# An antibody Fv against an AraC/XylS-type helix-turn-helix domain

The target, an HTH AraC/XylS-type domain-containing protein from Eubacteriales: MENVLLLRDNASGRKYSDILLKAKSYITENYMQEDMSLNRLASHVNMSPSYFSSVFSQESGMTFVEYLTEVRMDKAKELLMCSNQKTSEIGYQVGYKDSHYFNYIFKKTQKCSPKEYRLRGKKVPEINLLQKISNI

The starting Fv: VH: QVQLQQSGAELMKPGASVKISCKATGYSFRGSYMEWVKQRPGHGLEWIGEIKPGKGETNYNEKFKGKATFTADTSSNTAYMQLSSLTSEDSAVYYCAREDPEDLGLIDYWGQGTSVTVSS VL: DIKMTQSPSSMYASLGERVTITCKASQDISTGLSWFQQKPGKSPKTLIYRASKLADGVPSRFSGSGSGQDYSLTISSLEYEDMGIYYCLQMYSSPYTFGSGTKLEIK

In silico complex, binder last:
Amino acid sequence: MENVLLLRDNASGRKYSDILLKAKSYITENYMQEDMSLNRLASHVNMSPSYFSSVFSQESGMTFVEYLTEVRMDKAKELLMCSNQKTSEIGYQVGYKDSHYFNYIFKKTQKCSPKEYRLRGKKVPEINLLQKISNI
Amino acid sequence: QVQLQQSGAELMKPGASVKISCKATGYSFRGSYMEWVKQRPGHGLEWIGEIKPGKGETNYNEKFKGKATFTADTSSNTAYMQLSSLTSEDSAVYYCAREDPEDLGLIDYWGQGTSVTVSS
Amino acid sequence: DIKMTQSPSSMYASLGERVTITCKASQDISTGLSWFQQKPGKSPKTLIYRASKLADGVPSRFSGSGSGQDYSLTISSLEYEDMGIYYCLQMYSSPYTFGSGTKLEIK
Repeated sequence: MENVLLLRDNASGRKYSDILLKAKSYITENYMQEDMSLNRLASHVNMSPSYFSSVFSQESGMTFVEYLTEVRMDKAKELLMCSNQKTSEIGYQVGYKDSHYFNYIFKKTQKCSPKEYRLRGKKVPEINLLQKISNI
Repeated sequence: QVQLQQSGAELMKPGASVKISCKATGYSFRGSYMEWVKQRPGHGLEWIGEIKPGKGETNYNEKFKGKATFTADTSSNTAYMQLSSLTSEDSAVYYCAREDPEDLGLIDYWGQGTSVTVSS
Repeated sequence: DIKMTQSPSSMYASLGERVTITCKASQDISTGLSWFQQKPGKSPKTLIYRASKLADGVPSRFSGSGSGQDYSLTISSLEYEDMGIYYCLQMYSSPYTFGSGTKLEIK
């Protein structure tokens, strides 16, 4: 009797941790697909969307949409710094089919436009290079 | 189901302050922007600002800085707007509205409105 | 601030008529525009967002179009329940700003 209750508690705790790891791995591999969704992720981990949403929020401290957006924005910032791609192409590469929506999300979450972000980043590398040269 | 229930009508004197509440049910309150909108008779609609309740992130229309203050209580899923130093120009209906957390830019639910009347 | 010039300010139309309401932004707002309907004594209701996307539960006779600075809301065949005041809102740049409204009356 007591062993069954302990096993169920242990299995539930480990199950939630394993589900979160599997979910985050799936997001990391698929964030760039526009149809990446709560339903698709819930199906991947064999859970209903509503139950999965609750577990994900409880275990990660943020909603699925917040987490996916963070992953997409981090990759967008990386592409802005490491390439000369148009912002519309970067939006597409990180999972947005609507470049106006990508610009809106980026501005709302990052507090500057993608163009402004790229401009700032180029100045930072140039400053570091000048500092490196002056130390010679 | 998503619902936004606002506090009742307020009859106020000039110079006073008022606090309007907006109780949210049926969604993740912490992760969604809450918009505040003013409607005066004959003046249409004005955006006052927004709050994201989780971290308390706010964005105010400059016109309302010093007039309006947003707060949120995530334990009761209630957003608040305080209006200070009331004048007759503050007499209006005030709405709260949710921006869809899964489709930013979509305002999908509105509160029923709170009438504030500033006498004289 | 982005100024939204909405026209007409009021209009009459007959049942079954095609109705078009316009908003012009003072600068490019990149389809960051929504349309709302407000009936007397009621809260606003979202019809269209991001210029052309139909909000859930909104009849298909409503459509939105436009880009850049010029946007329109169309009701393909006016119904009695469509009477009210219509507003546009830009959500491209803070502060978000509304048009002045269009009162639609049915003859």

Binder residues carry H: or L: for the heavy or light chain and are numbered sequentially along each, not by an antibody scheme. Unprefixed residues belong to the target, so H100 is a target histidine. Every structure and outcome here comes from computational prediction, and none has been measured.

The site centres on a helical stretch from H100 to K108. In the starting model, H:E50 and H:E99 form salt bridges with K108 while H:Y33 lies against it, and H:L104 sits among the target's hydrophobic side chains. The light chain meets H100, Y101 and K107. On a second helix, H:E102 touches V65 and H:K52 pairs with E66.

Each trial is built on, and compared with, the best design so far, which I call the reference.

## CDR-H3 and CDR-L1 at V65 and the H100–K108 helix

Trial 1 is H:E102Y, and the prediction is a large drop in binding. The glutamate rests against V65, whereas the tyrosine variant cannot be docked with confidence. A ring seems a reasonable neighbour for valine, so that contact does not explain the loss.

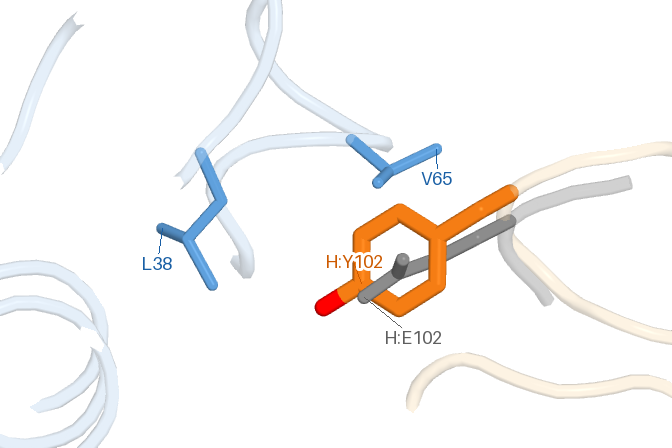
H:E102Y near L38 and V65, with the old side chain gray, the new one orange and target residues blue, as in all the close-ups. Dashes in these pictures mark polar contacts in a single prediction; the text follows the consensus of the predictions, so the two can differ.

In trial 2, H:E99F, predicted affinity stands far below that of the reference. H:E99 does two jobs, hydrogen-bonding to Y104 and countering the charge of K108. Phenylalanine can reproduce neither bond, which probably explains why no reliable binding mode emerges.

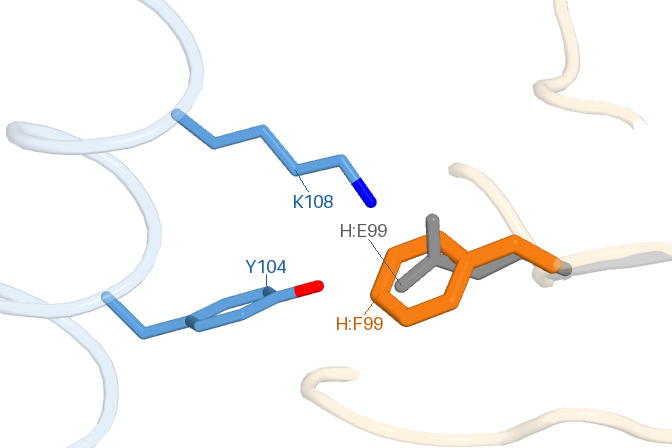
H:E99F with Y104 and K108, the variant superposed on the earlier design's pose.

If L:S30R+L:T31V is introduced, as in trial 3, binding is expected to weaken sharply. L:S30 lies against H100 and hydrogen-bonds to it through the backbone, while L:T31 only grazes it. The variant's placement is uncertain. A long cationic side chain may suit this spot poorly, but the valine could equally be responsible.

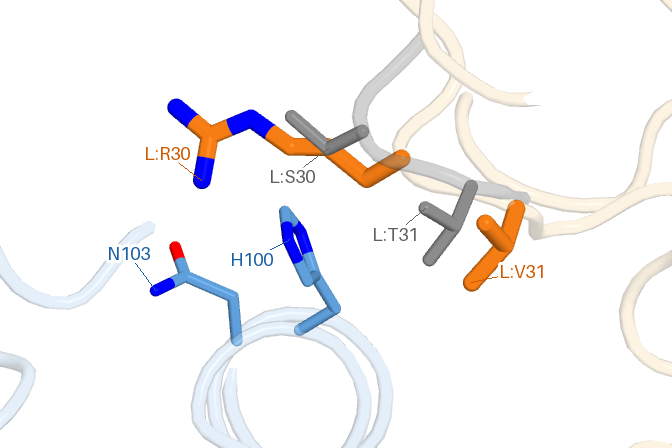
L:S30R+L:T31V beside H100 and N103.

Trial 4, H:L104I, appears highly detrimental to modelled binding. The leucine nestles against Y104 and I105 and makes a backbone hydrogen bond to Y101; with isoleucine, the model finds no convincing complex. The two are isomers, so I suspect shape: branching at the β-carbon puts bulk next to the main chain and may disturb both the fit and that bond.

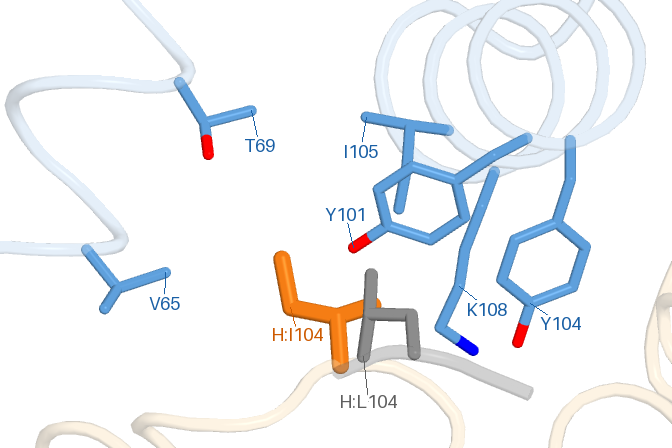
H:L104I among V65, T69, Y101, Y104, I105 and K108.

With H:E99W in trial 5, the predicted interaction loses much of its strength against the reference. Again the carboxylate serving Y104 and K108 is gone, and the docking is unreliable. Tryptophan can donate a hydrogen bond, but it is bulky and offers the lysine no counter-charge.

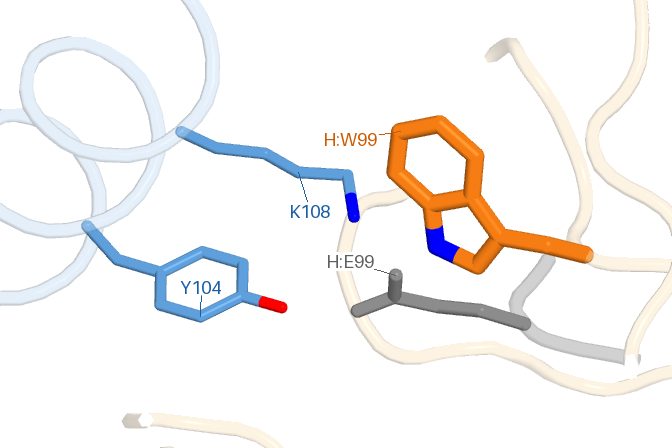
H:E99W beside Y104 and K108.

Trial 6, H:E99K+H:D103H, is classed by the prediction as strongly affinity-reducing. It puts a positive charge where the partner of K108 was, and replaces an aspartate that only brushes Y101. No trustworthy geometry results. The histidine's share is unknown, but all the H:E99 replacements point to a need for the acid.

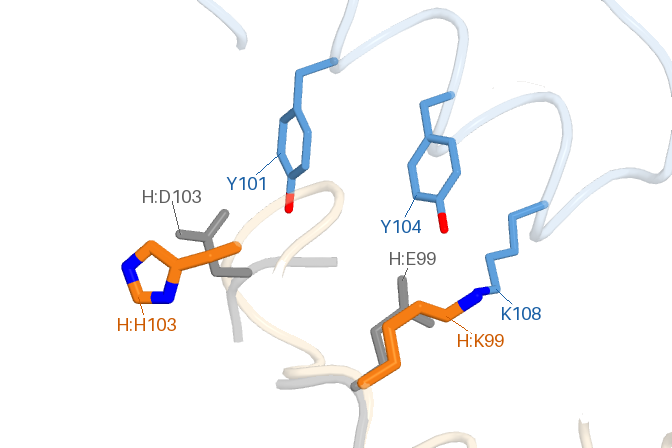
H:E99K+H:D103H with Y101, Y104 and K108, the variant superposed on the earlier design's pose.

Trial 7 is L:S30D, and the computed call is enhanced binding. Where serine hydrogen-bonds only to H100, through the backbone, aspartate bonds to both H100 and N103 and still lies against the histidine. A short carboxylate is a good acceptor for imidazole and amide donors, which likely accounts for the gain. This variant becomes the reference.

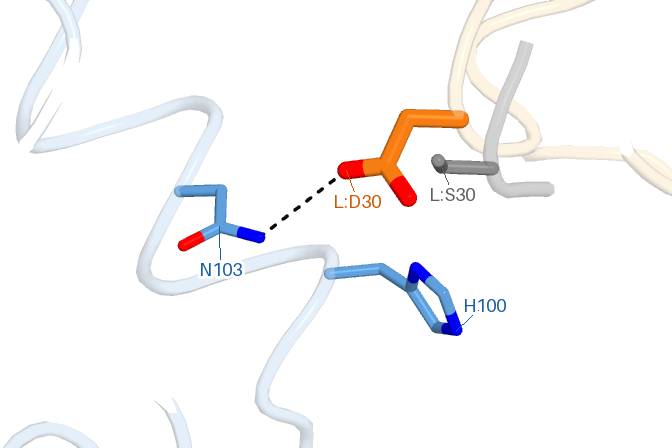
L:S30D with H100 and N103.

## The flanks at E66, V65 and K107

After H:K52Y+L:Y92W in trial 8, predicted affinity stands above that of the reference. H:Y52 trades the lysine's salt bridge with E66 for a hydrogen bond and stays in close contact with it. L:W92 keeps the backbone hydrogen bond to K107 and adds packing against N103, Y104 and K107, although L:D30 no longer presses against H100. The broad indole plausibly covers more of the helix, but I cannot divide the credit between the substitutions. Both are carried forward.

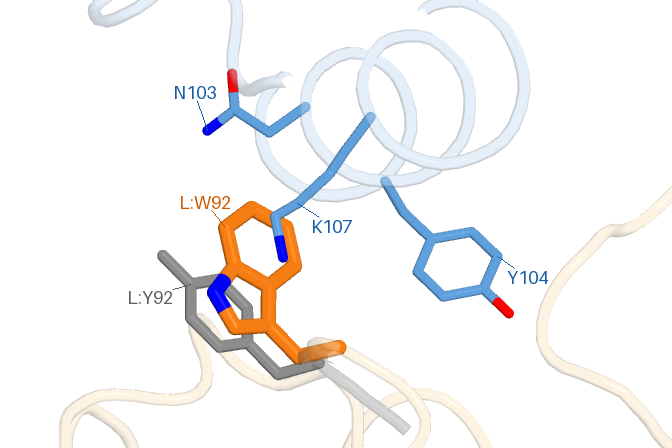
L:Y92W against N103, Y104 and K107.

If H:E102Y is introduced into this reference, as in trial 9, binding is expected to stay about the same. Tyrosine rests against V65 just as glutamate does, and the reference is unchanged. The same substitution is very costly in trial 1, so its effect depends on the background. Perhaps the contacts acquired since then steady the complex enough to tolerate it.

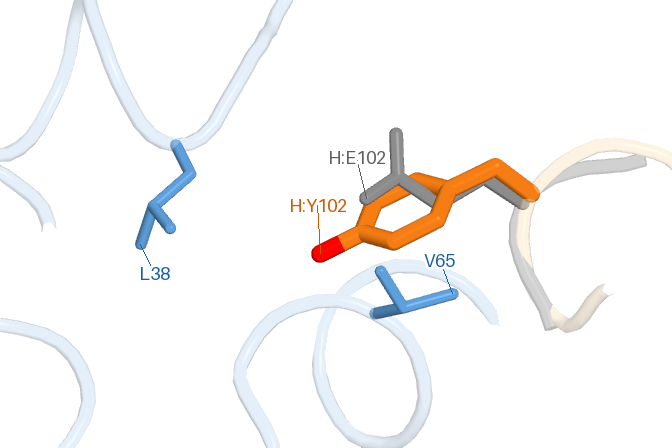
H:E102Y near L38 and V65.

Trial 10, H:D103I+L:W92M, appears severely detrimental to predicted binding. Isoleucine, like the aspartate, hardly reaches Y101. Methionine only skims K107, giving up the tryptophan's packing and backbone hydrogen bond. The L:D30 bond to N103 and the L:T31 contact with H100 also go, while H:E102 gains a backbone bond to Y101 and L:D30 settles against H100 again. Losing the indole is the more visible explanation, though the isoleucine could also affect CDR-H3.

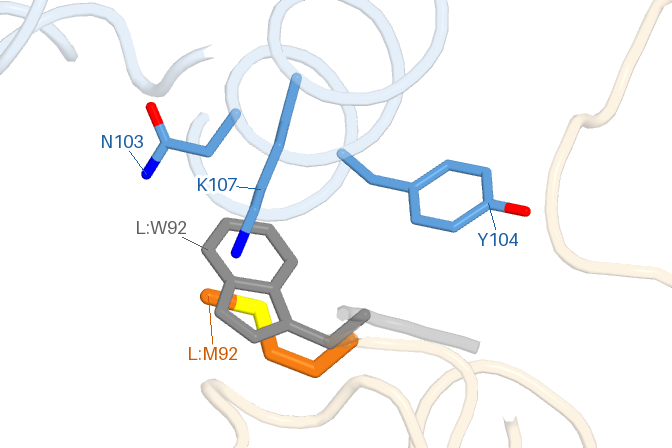
L:W92M beside N103, Y104 and K107.

## CDR-H1 near T63 and the light chain at Y101 and Y104

With H:G31P+L:R50F in trial 11, the modelled interaction loses strength against the reference. Glycine makes only glancing contact with T63, while proline reaches V65. Phenylalanine extends the arginine's contact with Y101 to H100 and Y104, and H:R30 gains contact with T63 and a salt bridge to E66. Against this, H:Y52 loses its hydrogen bond to E66, H:E102 leaves V65 and L:W92 leaves Y104. The new contacts may come at the expense of the existing fit, though neither substitution is tested alone.

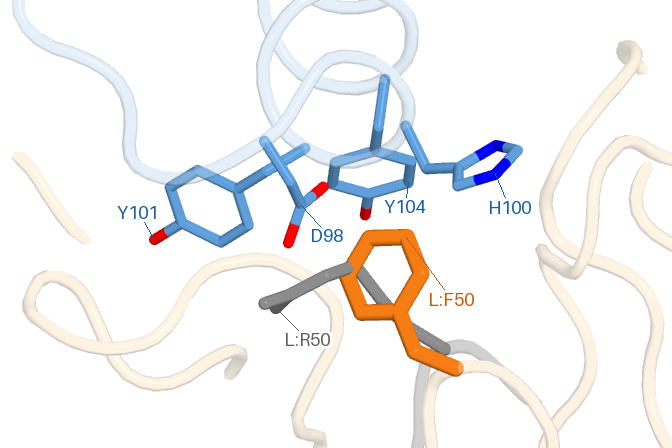
L:R50F among D98, H100, Y101 and Y104.

Trial 12, H:G31S+L:S93K, is classed as affinity-reducing in the prediction. H:S31 adds a hydrogen bond to E66 and L:D30 regains its packing with H100, but H:Y52 no longer lies against E66. Position L:93 stays at the fringe of K107 with either residue. Serine may disturb the arrangement at E66, or the new lysine may be repelled by K107; the contacts do not settle which.

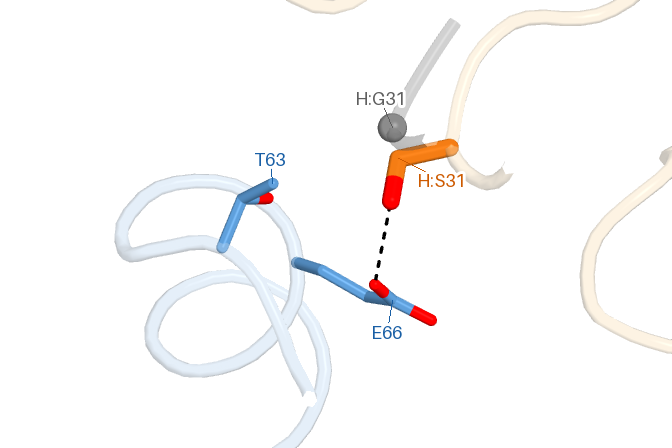
H:G31S near T63 and E66.

Trial 13 is L:G32A, and the predicted call is stronger binding. Glycine has no consistent contact with the target, whereas the alanine methyl meets Y104. L:D30 closes onto H100 again, and L:W92 gives up its own contact with Y104. My reading is that the methyl fills a small gap beside the ring and may also stiffen the loop. This becomes the reference.

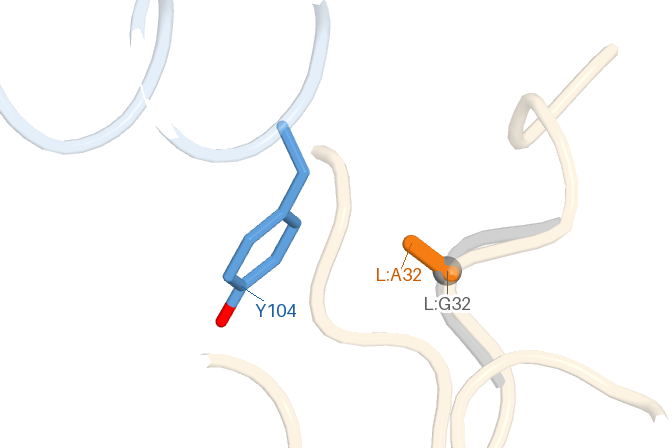
L:G32A beside Y104.

After H:G31L+L:R50L in trial 14, computed affinity stands far below that of the reference. H:L31 lies against M62 and T63, which glycine at most grazes, and L:L50 adds Y104 to the Y101 contact. However, H:Y52 loses its packing with E66, and H:K55 loses its salt bridges to E66 and E70. Every variant that replaces H:G31 alters how H:Y52 meets E66, suggesting that a side chain here unsettles CDR-H2. Each also carries a light-chain substitution, so that remains an inference.

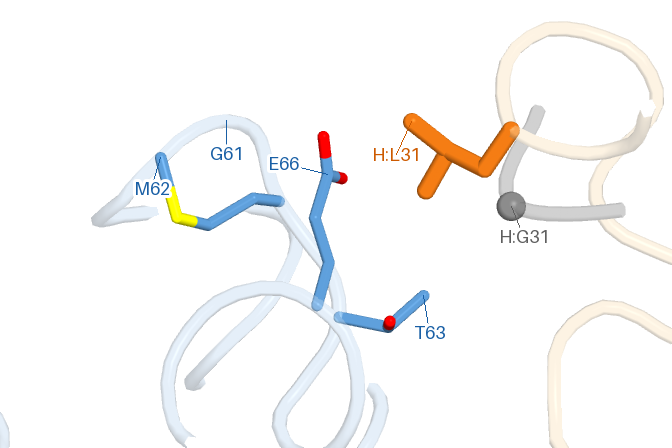
H:G31L near G61, M62, T63 and E66.

## The interface as a whole

The best design is that of trial 13, carrying H:K52Y+L:S30D+L:G32A+L:Y92W. Its interface is modelled with confidence, and it is predicted to bind far better than the starting Fv.

Its sequence: VH: QVQLQQSGAELMKPGASVKISCKATGYSFRGSYMEWVKQRPGHGLEWIGEIYPGKGETNYNEKFKGKATFTADTSSNTAYMQLSSLTSEDSAVYYCAREDPEDLGLIDYWGQGTSVTVSS VL: DIKMTQSPSSMYASLGERVTITCKASQDIDTALSWFQQKPGKSPKTLIYRASKLADGVPSRFSGSGSGQDYSLTISSLEYEDMGIYYCLQMWSSPYTFGSGTKLEIK

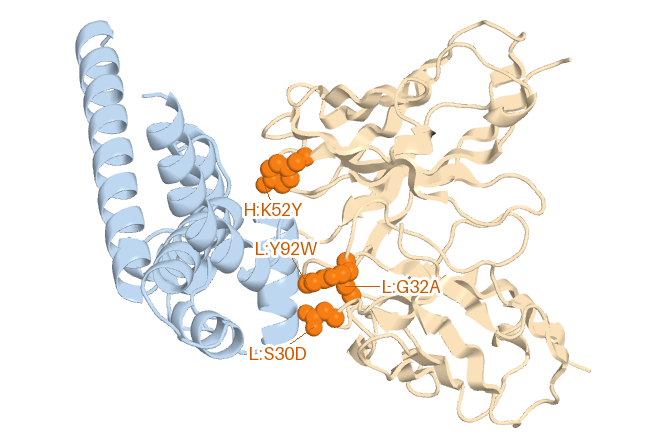
The whole final complex, with the target pale blue, the binder pale orange and the side chains that differ from the start as orange spheres.

The predictions favor an acidic, polar surround for K108: salt bridges from H:E35, H:E50 and H:E99, a hydrogen bond from L:Y96, and H:Y33 alongside. Next to it they favor closely fitted nonpolar groups, with leucine at H:104 against Y101, Y104 and I105, and L:A32 and L:M91 against Y104. H100 and N103 suit a short acid at L:30. The favored pair of aromatics puts tryptophan at L:92 over N103 and K107 and tyrosine at H:52 against E66, with H:K55 bridging to E66 and E70.

They disfavor aromatic replacements for H:E99 and β-branching at H:104, while tyrosine at H:102 is at best neutral. On evidence from paired substitutions only, they also argue against a basic residue at H:99 or L:30, and for keeping H:G31, L:R50 and L:W92. In these models, extra hydrophobic contact at the edge does not pay when established polar bonds are lost with it.